# Minibinder mutations against an HTH arsR-type domain-containing protein

The target was the HTH arsR-type domain-containing protein from Candidatus Bathyarchaeota archaeon.

Target sequence: MNEDLLIKALASPGRLKILRLLFQEKELNISQVGKKVKLPYKSVNQHLKILKKVGFVEEEKIGRIRIFRVKEENKKCEILRKLFET

Starting binder: MELKVEYKGNKLKLTLGNELTVIRKLIPTKDGKYKNKITVKKNGKEYEVDSSEPFPPEDARLQGLFFFVIFMMFSDVDIDNVDDFLKEFKKFQ

A model of the two together, with the target as the first chain:
Amino acid sequence: MNEDLLIKALASPGRLKILRLLFQEKELNISQVGKKVKLPYKSVNQHLKILKKVGFVEEEKIGRIRIFRVKEENKKCEILRKLFET
Amino acid sequence: MELKVEYKGNKLKLTLGNELTVIRKLIPTKDGKYKNKITVKKNGKEYEVDSSEPFPPEDARLQGLFFFVIFMMFSDVDIDNVDDFLKEFKKFQ
């Protein structure tokens, strides 16, 4: 794992809010994410692409609906879950 | 392996033994917002990153937790030990 890439992925305040939100919810579509974090679609889409790339988030497409959830098989997500629960 | 916590002014420094040091500087910007500047030193390697955008004061708790997330990720800390580290973090909120 490239630690530099991982640090930069988590350095965005807006991106960190989205990650925390996905730990709080089971799964959300991209419209729900944007509404809850109060960010425009373009920003949310860019943040989610980065979170997918580094392995924290996965996307499922059902027709035109894009659903996002935490990638539970990533062991770092267990640590993140614990930290976000406090 | 020993956790040392040191803070002075706008700077928070966490050290784990001789292998890992993580430093956060909280830098005020215009409009009453802040940025993190984070340096990670591990085994002779150094990583630096700033927050990509400023954050308001109400996000400070989450942004402080991000600092601990970075520390925990580089330390390979067992999930069972996370509570001890978070206990130290709460002292500095």

All structures and binding outcomes here were computational predictions, not laboratory measurements.

## Round 1: V49I and F74L

Here V49I with F74L kept predicted binding about steady. On the binder's fifth strand, Val49 had touched target Ile7 and Ala11, whereas Ile49 reached only Ile7. In its first helix, Leu74 met target Glu3 and Ile7 as Phe74 had, suggesting that an aromatic ring was not essential there. The starting design was kept.

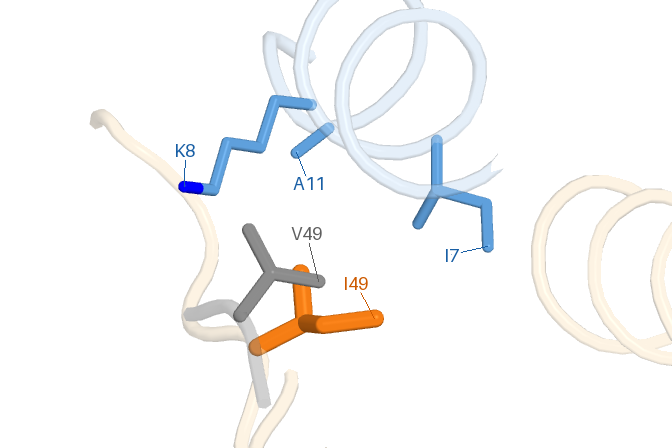
V49I is shown with the old side chain in gray, the new one in orange, and target Ile7, Lys8 and Ala11 in blue. Each close-up shows one of several predicted models, with close polar atoms joined by dashes; the text counts only contacts that most of the models share.

## Round 2: V40W and E53V

Relative to the starting design, V40W with E53V made the modelled interaction weaker, and the variant could not be placed reliably. Binder Val40, on the fourth strand, had grazed target Ile7, while loop residue Glu53 had rested on target Pro13 and hydrogen-bonded to the Gly14 backbone. A valine side chain cannot make that bond, and tryptophan may have been too bulky, so either could have been responsible. Both were dropped.

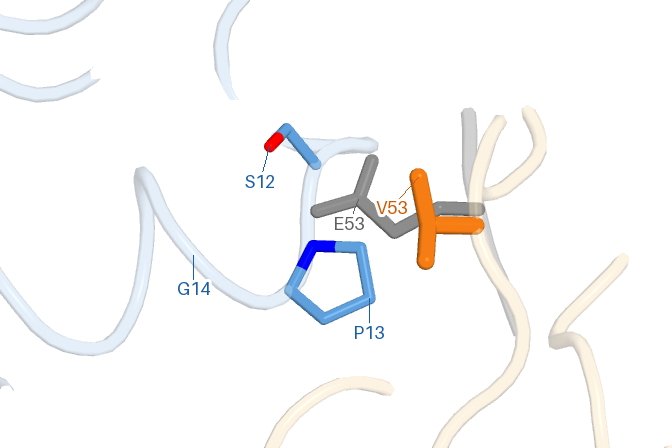
E53V is shown near target Ser12, Pro13 and Gly14, with the variant laid onto the earlier design's pose.

## Round 3: F66G and V69A

Against the starting design, F66G with V69A won on predicted binding by a wide margin. In the binder's first helix, Phe66 had pressed against target Leu10, Ala11 and Leu16, and Val69 against Leu80 and Leu83. Their small replacements only brushed this surface.

Binder Val40 now packed against target Ile7, Met73 reached target Ile79, and Arg61 hydrogen-bonded to the target's Thr86 backbone, although binder Ser51 and Ser52 lost contacts. Removing bulk may have let the helix seat better. Both mutations were carried forward.

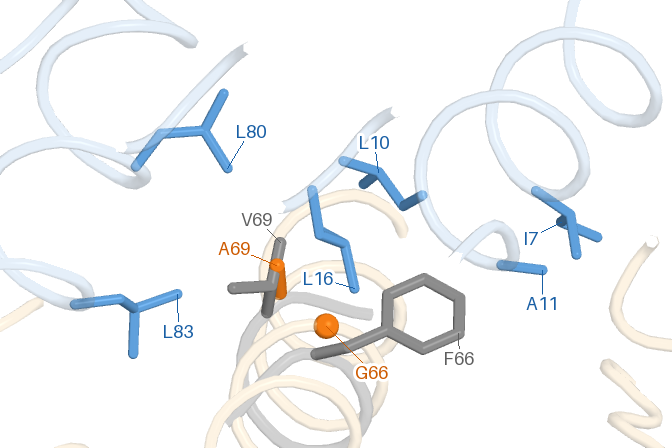
F66G and V69A are shown with target Ile7, Leu10, Ala11, Leu16, Leu80 and Leu83.

## Round 4: V40L and F68A

In our computational screen, V40L with F68A was predicted to leave binding about unchanged. Binder Leu40 lay against target Ile7 as valine had, and first-helix position 68 skimmed target Leu83 with or without its ring, which apparently contributed little. The round 3 design remained the best so far.

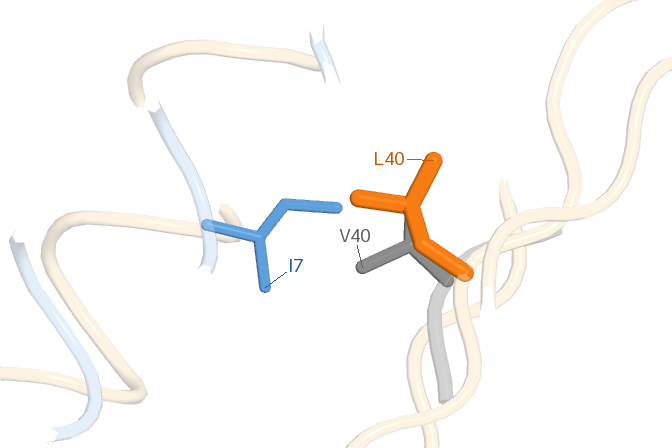
V40L is shown beside target Ile7.

## Round 5: L65F and I79F

When introduced into this binder, L65F with I79F had little effect on computed binding. In the first helix, Leu65 had lightly touched target Leu83, Phe84 and Thr86, while Phe65 grazed only Leu83. In the second helix, Phe79 kept isoleucine's contacts with target Glu78, Ile79 and Lys82. Neither ring found a new partner, and neither was retained.

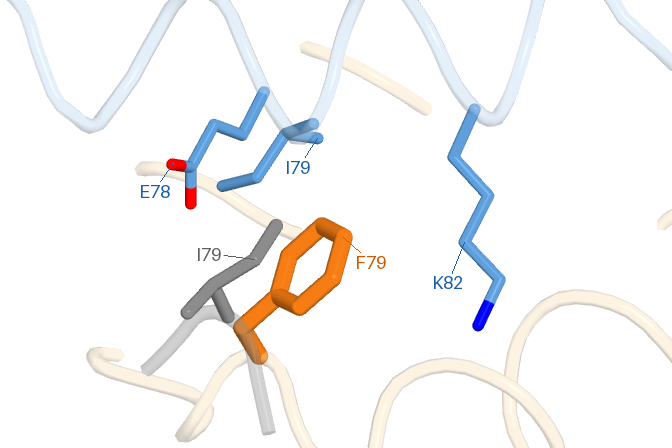
Binder I79F is shown with target Glu78, Ile79 and Lys82.

## Round 6: I38M and Y47V

The binder bearing I38M and Y47V was predicted to engage the target about as tightly as the best design so far. In the binder's sheet, Met38 sat firmly on target Ile7, where Ile38 had only brushed Ile7 and Ala11. Binder Val47 kept tyrosine's contact with target Ile7 but exchanged Glu3 for Asp4. Different hydrophobic combinations seemed able to cover Ile7, and the pair was set aside.

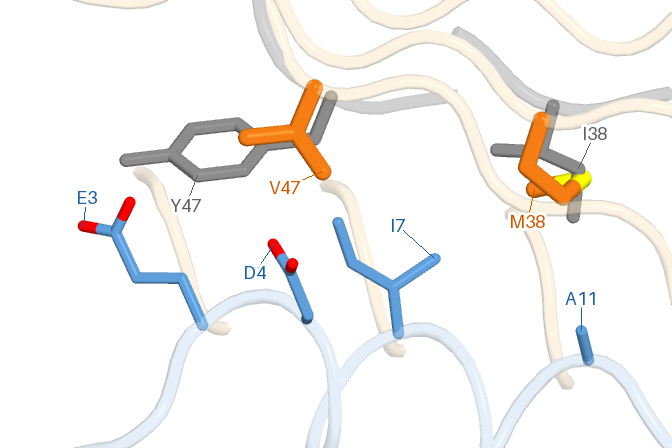
Y47V and I38M are shown with target Glu3, Asp4, Ile7 and Ala11.

## Round 7: F55A and A69G

Here F55A with A69G held modelled binding roughly level. In the binder's loop, Ala55 still touched target Pro13, and helical Gly69 retained alanine's faint contacts with target Leu10, Leu80 and Leu83. Trimming both side chains brought no evident benefit, so the round 3 design stayed.

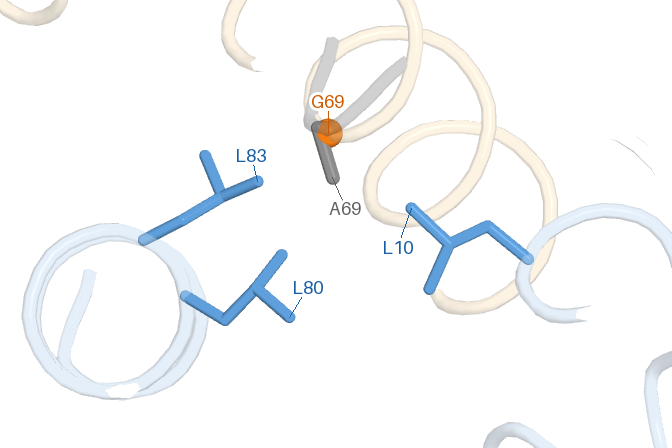
A69G is shown with target Leu10, Leu80 and Leu83.

## Round 8: M72F and F74I

Relative to the best design so far, M72F with F74I made the predicted interaction neither clearly stronger nor weaker. In the first helix, Phe72 added target Leu83 to methionine's contact with target Ile79, while Ile74 kept target Glu3 and Ile7 but lost Leu6. Binder Lys42 gained a salt bridge to target Glu3, and binder Val40 lost its packing against Ile7. Gains and losses may have cancelled, and neither mutation was kept.

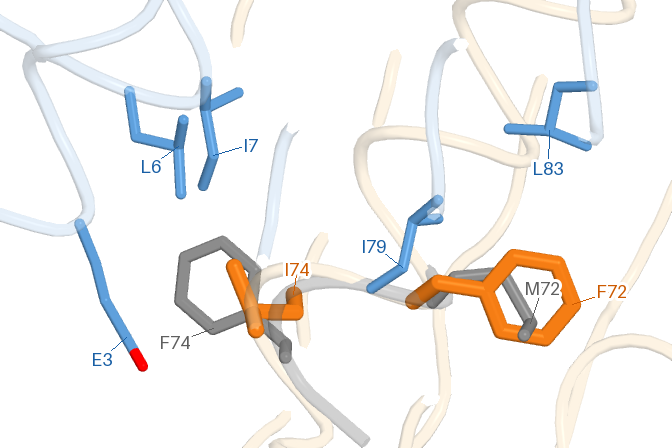
F74I and M72F are shown with target Glu3, Leu6, Ile7, Ile79 and Leu83.

## Round 9: I70A and V82I

Against the best design so far, I70A with V82I lost on predicted binding. First-helix Ala70 still met target Ile7 and Leu10, and second-helix Ile82 added target Ile79 to valine's contact with Lys82. However, binder Val40 and Tyr47 no longer packed against target Ile7. Poorer burial of that hydrophobic residue was a plausible cause, though the mutations were not tested separately. Both were discarded.

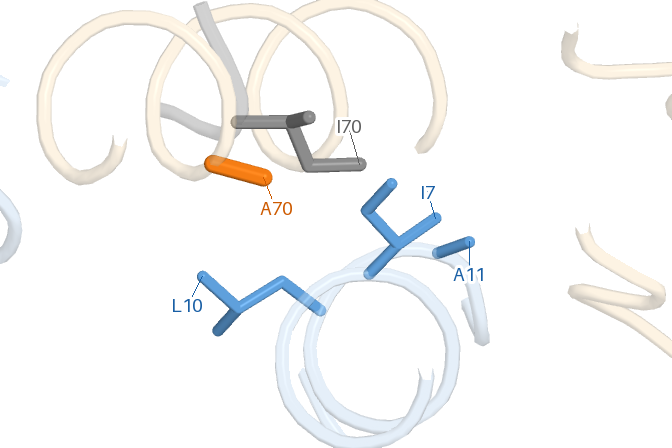
I70A is shown with target Ile7, Leu10 and Ala11.

## Round 10: L62I and M73K

In our screen, L62I with M73K was predicted to weaken binding greatly, and no reliable bound arrangement emerged. In the first helix, Leu62 had contacted target Leu16, Lys17, Arg20 and Phe84, and Met73 had nestled among target Leu6, Phe56, Lys76, Ile79 and Leu80. Lysine would bring a charge into that largely hydrophobic pocket, while isoleucine's branching near the backbone might fit the helix poorly. Either could explain the loss, and both were dropped.

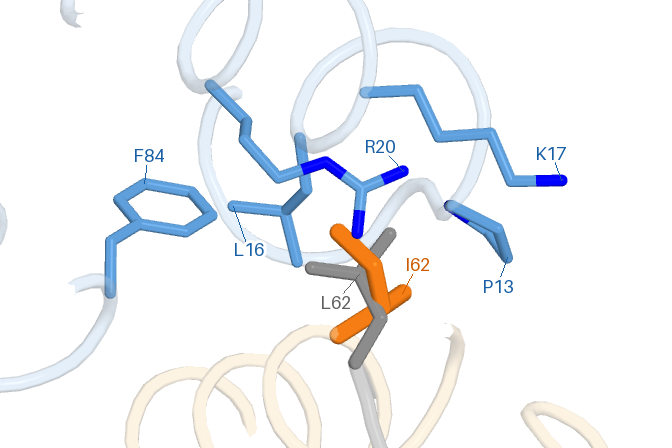
L62I is shown with target Pro13, Leu16, Lys17, Arg20 and Phe84.

## Round 11: M72N and I79L

When introduced into the binder, M72N with I79L had no clear effect on expected binding. Binder Asn72 touched target Ile79 as methionine had. Binder Leu79 kept target Glu78 and Ile79, but met Lys82 through a backbone hydrogen bond instead of packing. The salt bridge from binder Asp83 to target Lys82 disappeared, suggesting that it was dispensable in this setting. The round 3 design was retained.

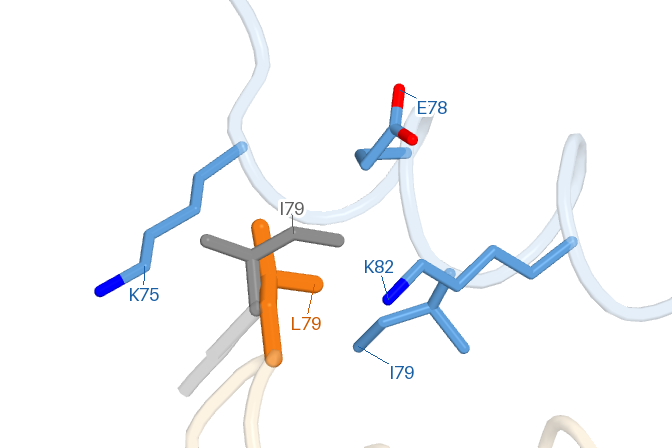
Binder I79L is shown with target Lys75, Glu78, Ile79 and Lys82.

## Round 12: N43K and G66F

The binder bearing N43K and G66F was modelled to engage the target far less tightly than the best design so far. Binder loop position 43 had no stable target contact in either form. Restored Phe66 again pressed on target Leu10, Ala11 and Leu16, but binder Met73 lost target Ile79 and binder Phe74 lost target Leu6. Together with round 3, this suggested that the ring propped the helix away from the target despite its own contacts. The pair was rejected.

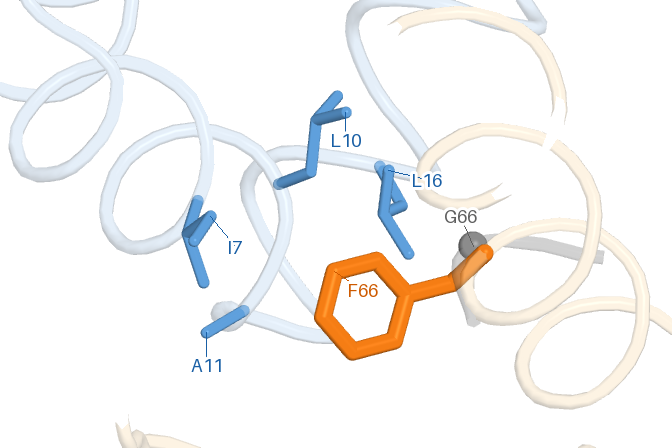
G66F is shown with target Ile7, Leu10, Ala11 and Leu16.

## Round 13: Y7Q and Q63M

Here Y7Q with Q63M raised predicted binding. Position 7, on the binder's first strand, made no lasting target contact before or after. In the first helix, Gln63 had rested only on target Pro13, whereas Met63 lay along Ala11, Ser12 and Pro13. A flexible, nonpolar chain probably suited these small residues, although a contribution from Y7Q could not be excluded. Both mutations were carried forward.

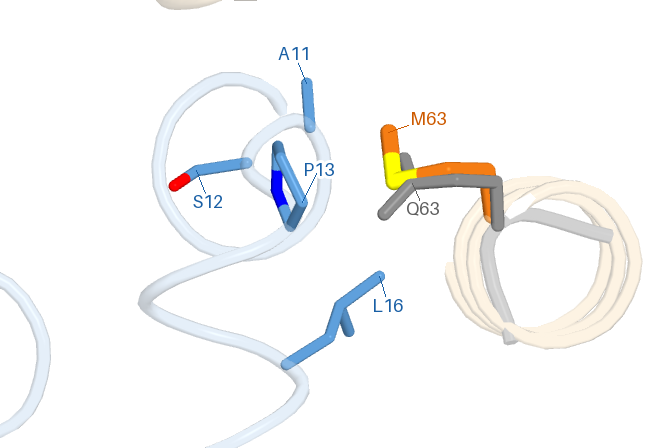
Q63M is shown with target Ala11, Ser12, Pro13 and Leu16.

## Round 14: I79L and L86K

Relative to the round 13 design, I79L with L86K left the computed interaction about as strong. In the second helix, Leu79 lost isoleucine's packing against target Lys82. Binder Lys86 kept leucine's contact with target Leu83 and gave up Thr86, but hydrogen-bonded to the backbone of target Lys82, Leu83 and Glu85. Those bonds may have offset the lost packing. Neither mutation was adopted.

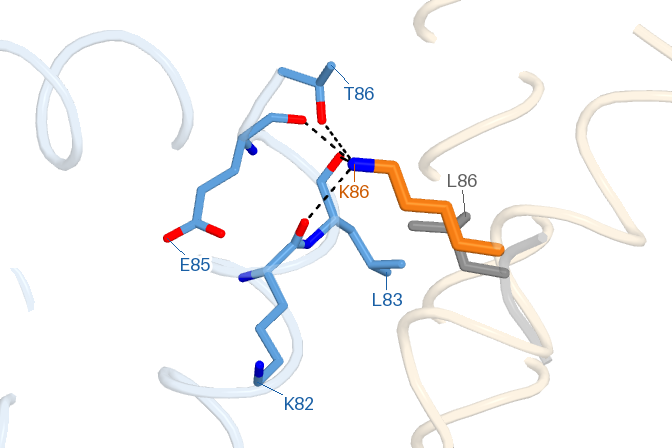
L86K is shown with target Lys82, Leu83, Glu85 and Thr86.

## Round 15: M63F and I70A

Against the best design so far, M63F with I70A lost heavily on predicted binding. Binder Phe63 touched the same target residues as methionine, but Ala70 only grazed target Leu10, where Ile70 had covered Ile7 and Leu10. Binder Glu53 also lost its hold on target Pro13 and Gly14. As in round 9, alanine may have left a hydrophobic gap, and the rigid ring may have displaced the loop. Both were discarded.

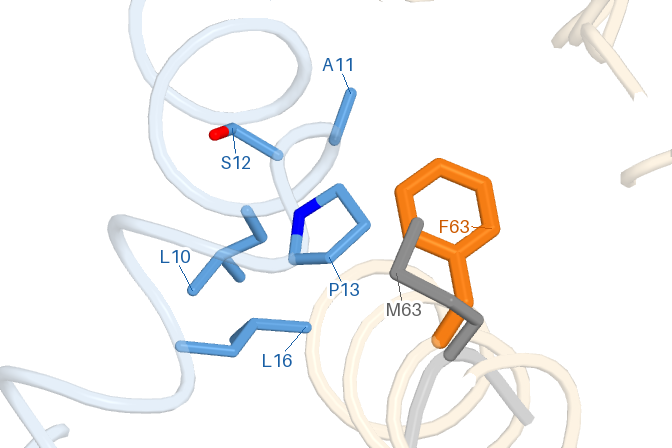
M63F is shown with target Leu10, Ala11, Ser12, Pro13 and Leu16.

## Round 16: S52F and I79R

In our screen, S52F with I79R was predicted to weaken binding. Binder loop residue Ser52 had brushed target Ala11, Ser12 and Arg15, but Phe52 found no steady partner, and neighbouring Glu53 lost its bond to target Gly14. Binder Arg79 gave up isoleucine's packing against target Glu78, Ile79 and Lys82 and merely skimmed Lys75. The disturbed loop, the lost packing or both could have been responsible. Neither mutation was kept.

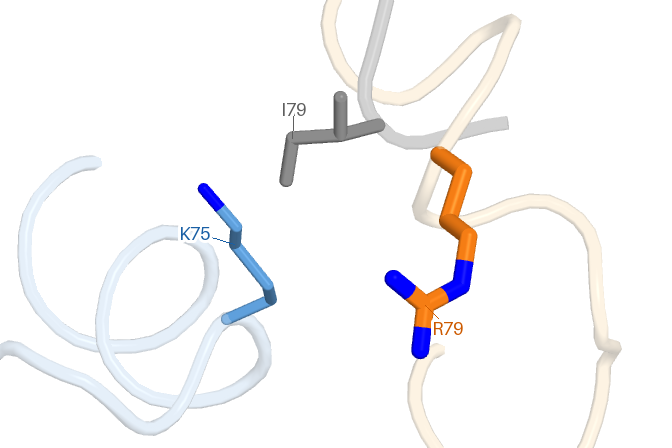
Binder I79R is shown near target Lys75, with the old binder laid onto the new pose.

## The resulting design

The best design overall came from round 13. It carried Y7Q, Q63M, F66G and V69A, and was predicted to bind far better than the starting binder, with a confidently modelled interface.

Final binder: MELKVEQKGNKLKLTLGNELTVIRKLIPTKDGKYKNKITVKKNGKEYEVDSSEPFPPEDARLMGLGFFAIFMMFSDVDIDNVDDFLKEFKKFQ

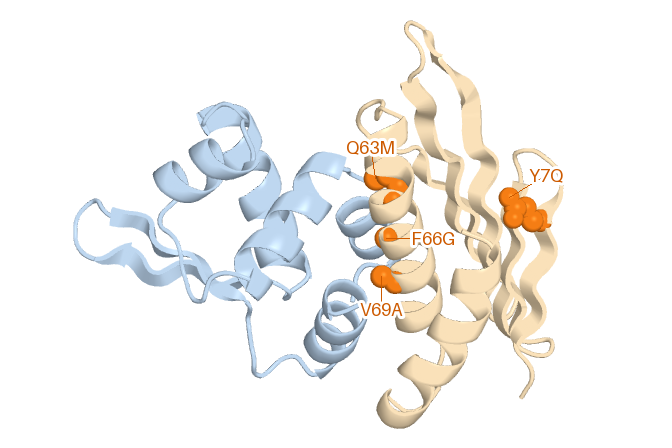
The whole final complex is shown with the target in pale blue, the binder in pale orange, and the side chains that differ from the start as orange spheres.

## What the predictions favored

The predictions favored a first helix with small residues at 66 and 69, facing target Leu10, Leu16, Leu80 and Leu83, flanked by larger hydrophobic side chains. Binder Leu62 met target Leu16, Lys17 and Arg20, flexible Met63 covered target Ala11 to Pro13, Ile70 covered target Ile7 and Leu10, and Met73 occupied the pocket around target Leu6 and Phe56.

Around that helix, they favored hydrophobic sheet residues over target Ile7, and a loop that let binder Glu53 hydrogen-bond to target Ser12 and Gly14. At binder position 79, nonpolar isoleucine, leucine and phenylalanine all appeared acceptable. Binder positions 55, 68, 72 and 74 also tolerated change.

Because mutations came in pairs, the features to avoid were inferences. The clearest was a bulky ring at binder position 66, followed by alanine at 70. Positive charge at 73 or 79, isoleucine at 62, valine at 53 and large aromatics at 40, 52 or 63 were also suspect. How well the whole helix seated appeared to matter more than how much of the target any one side chain touched.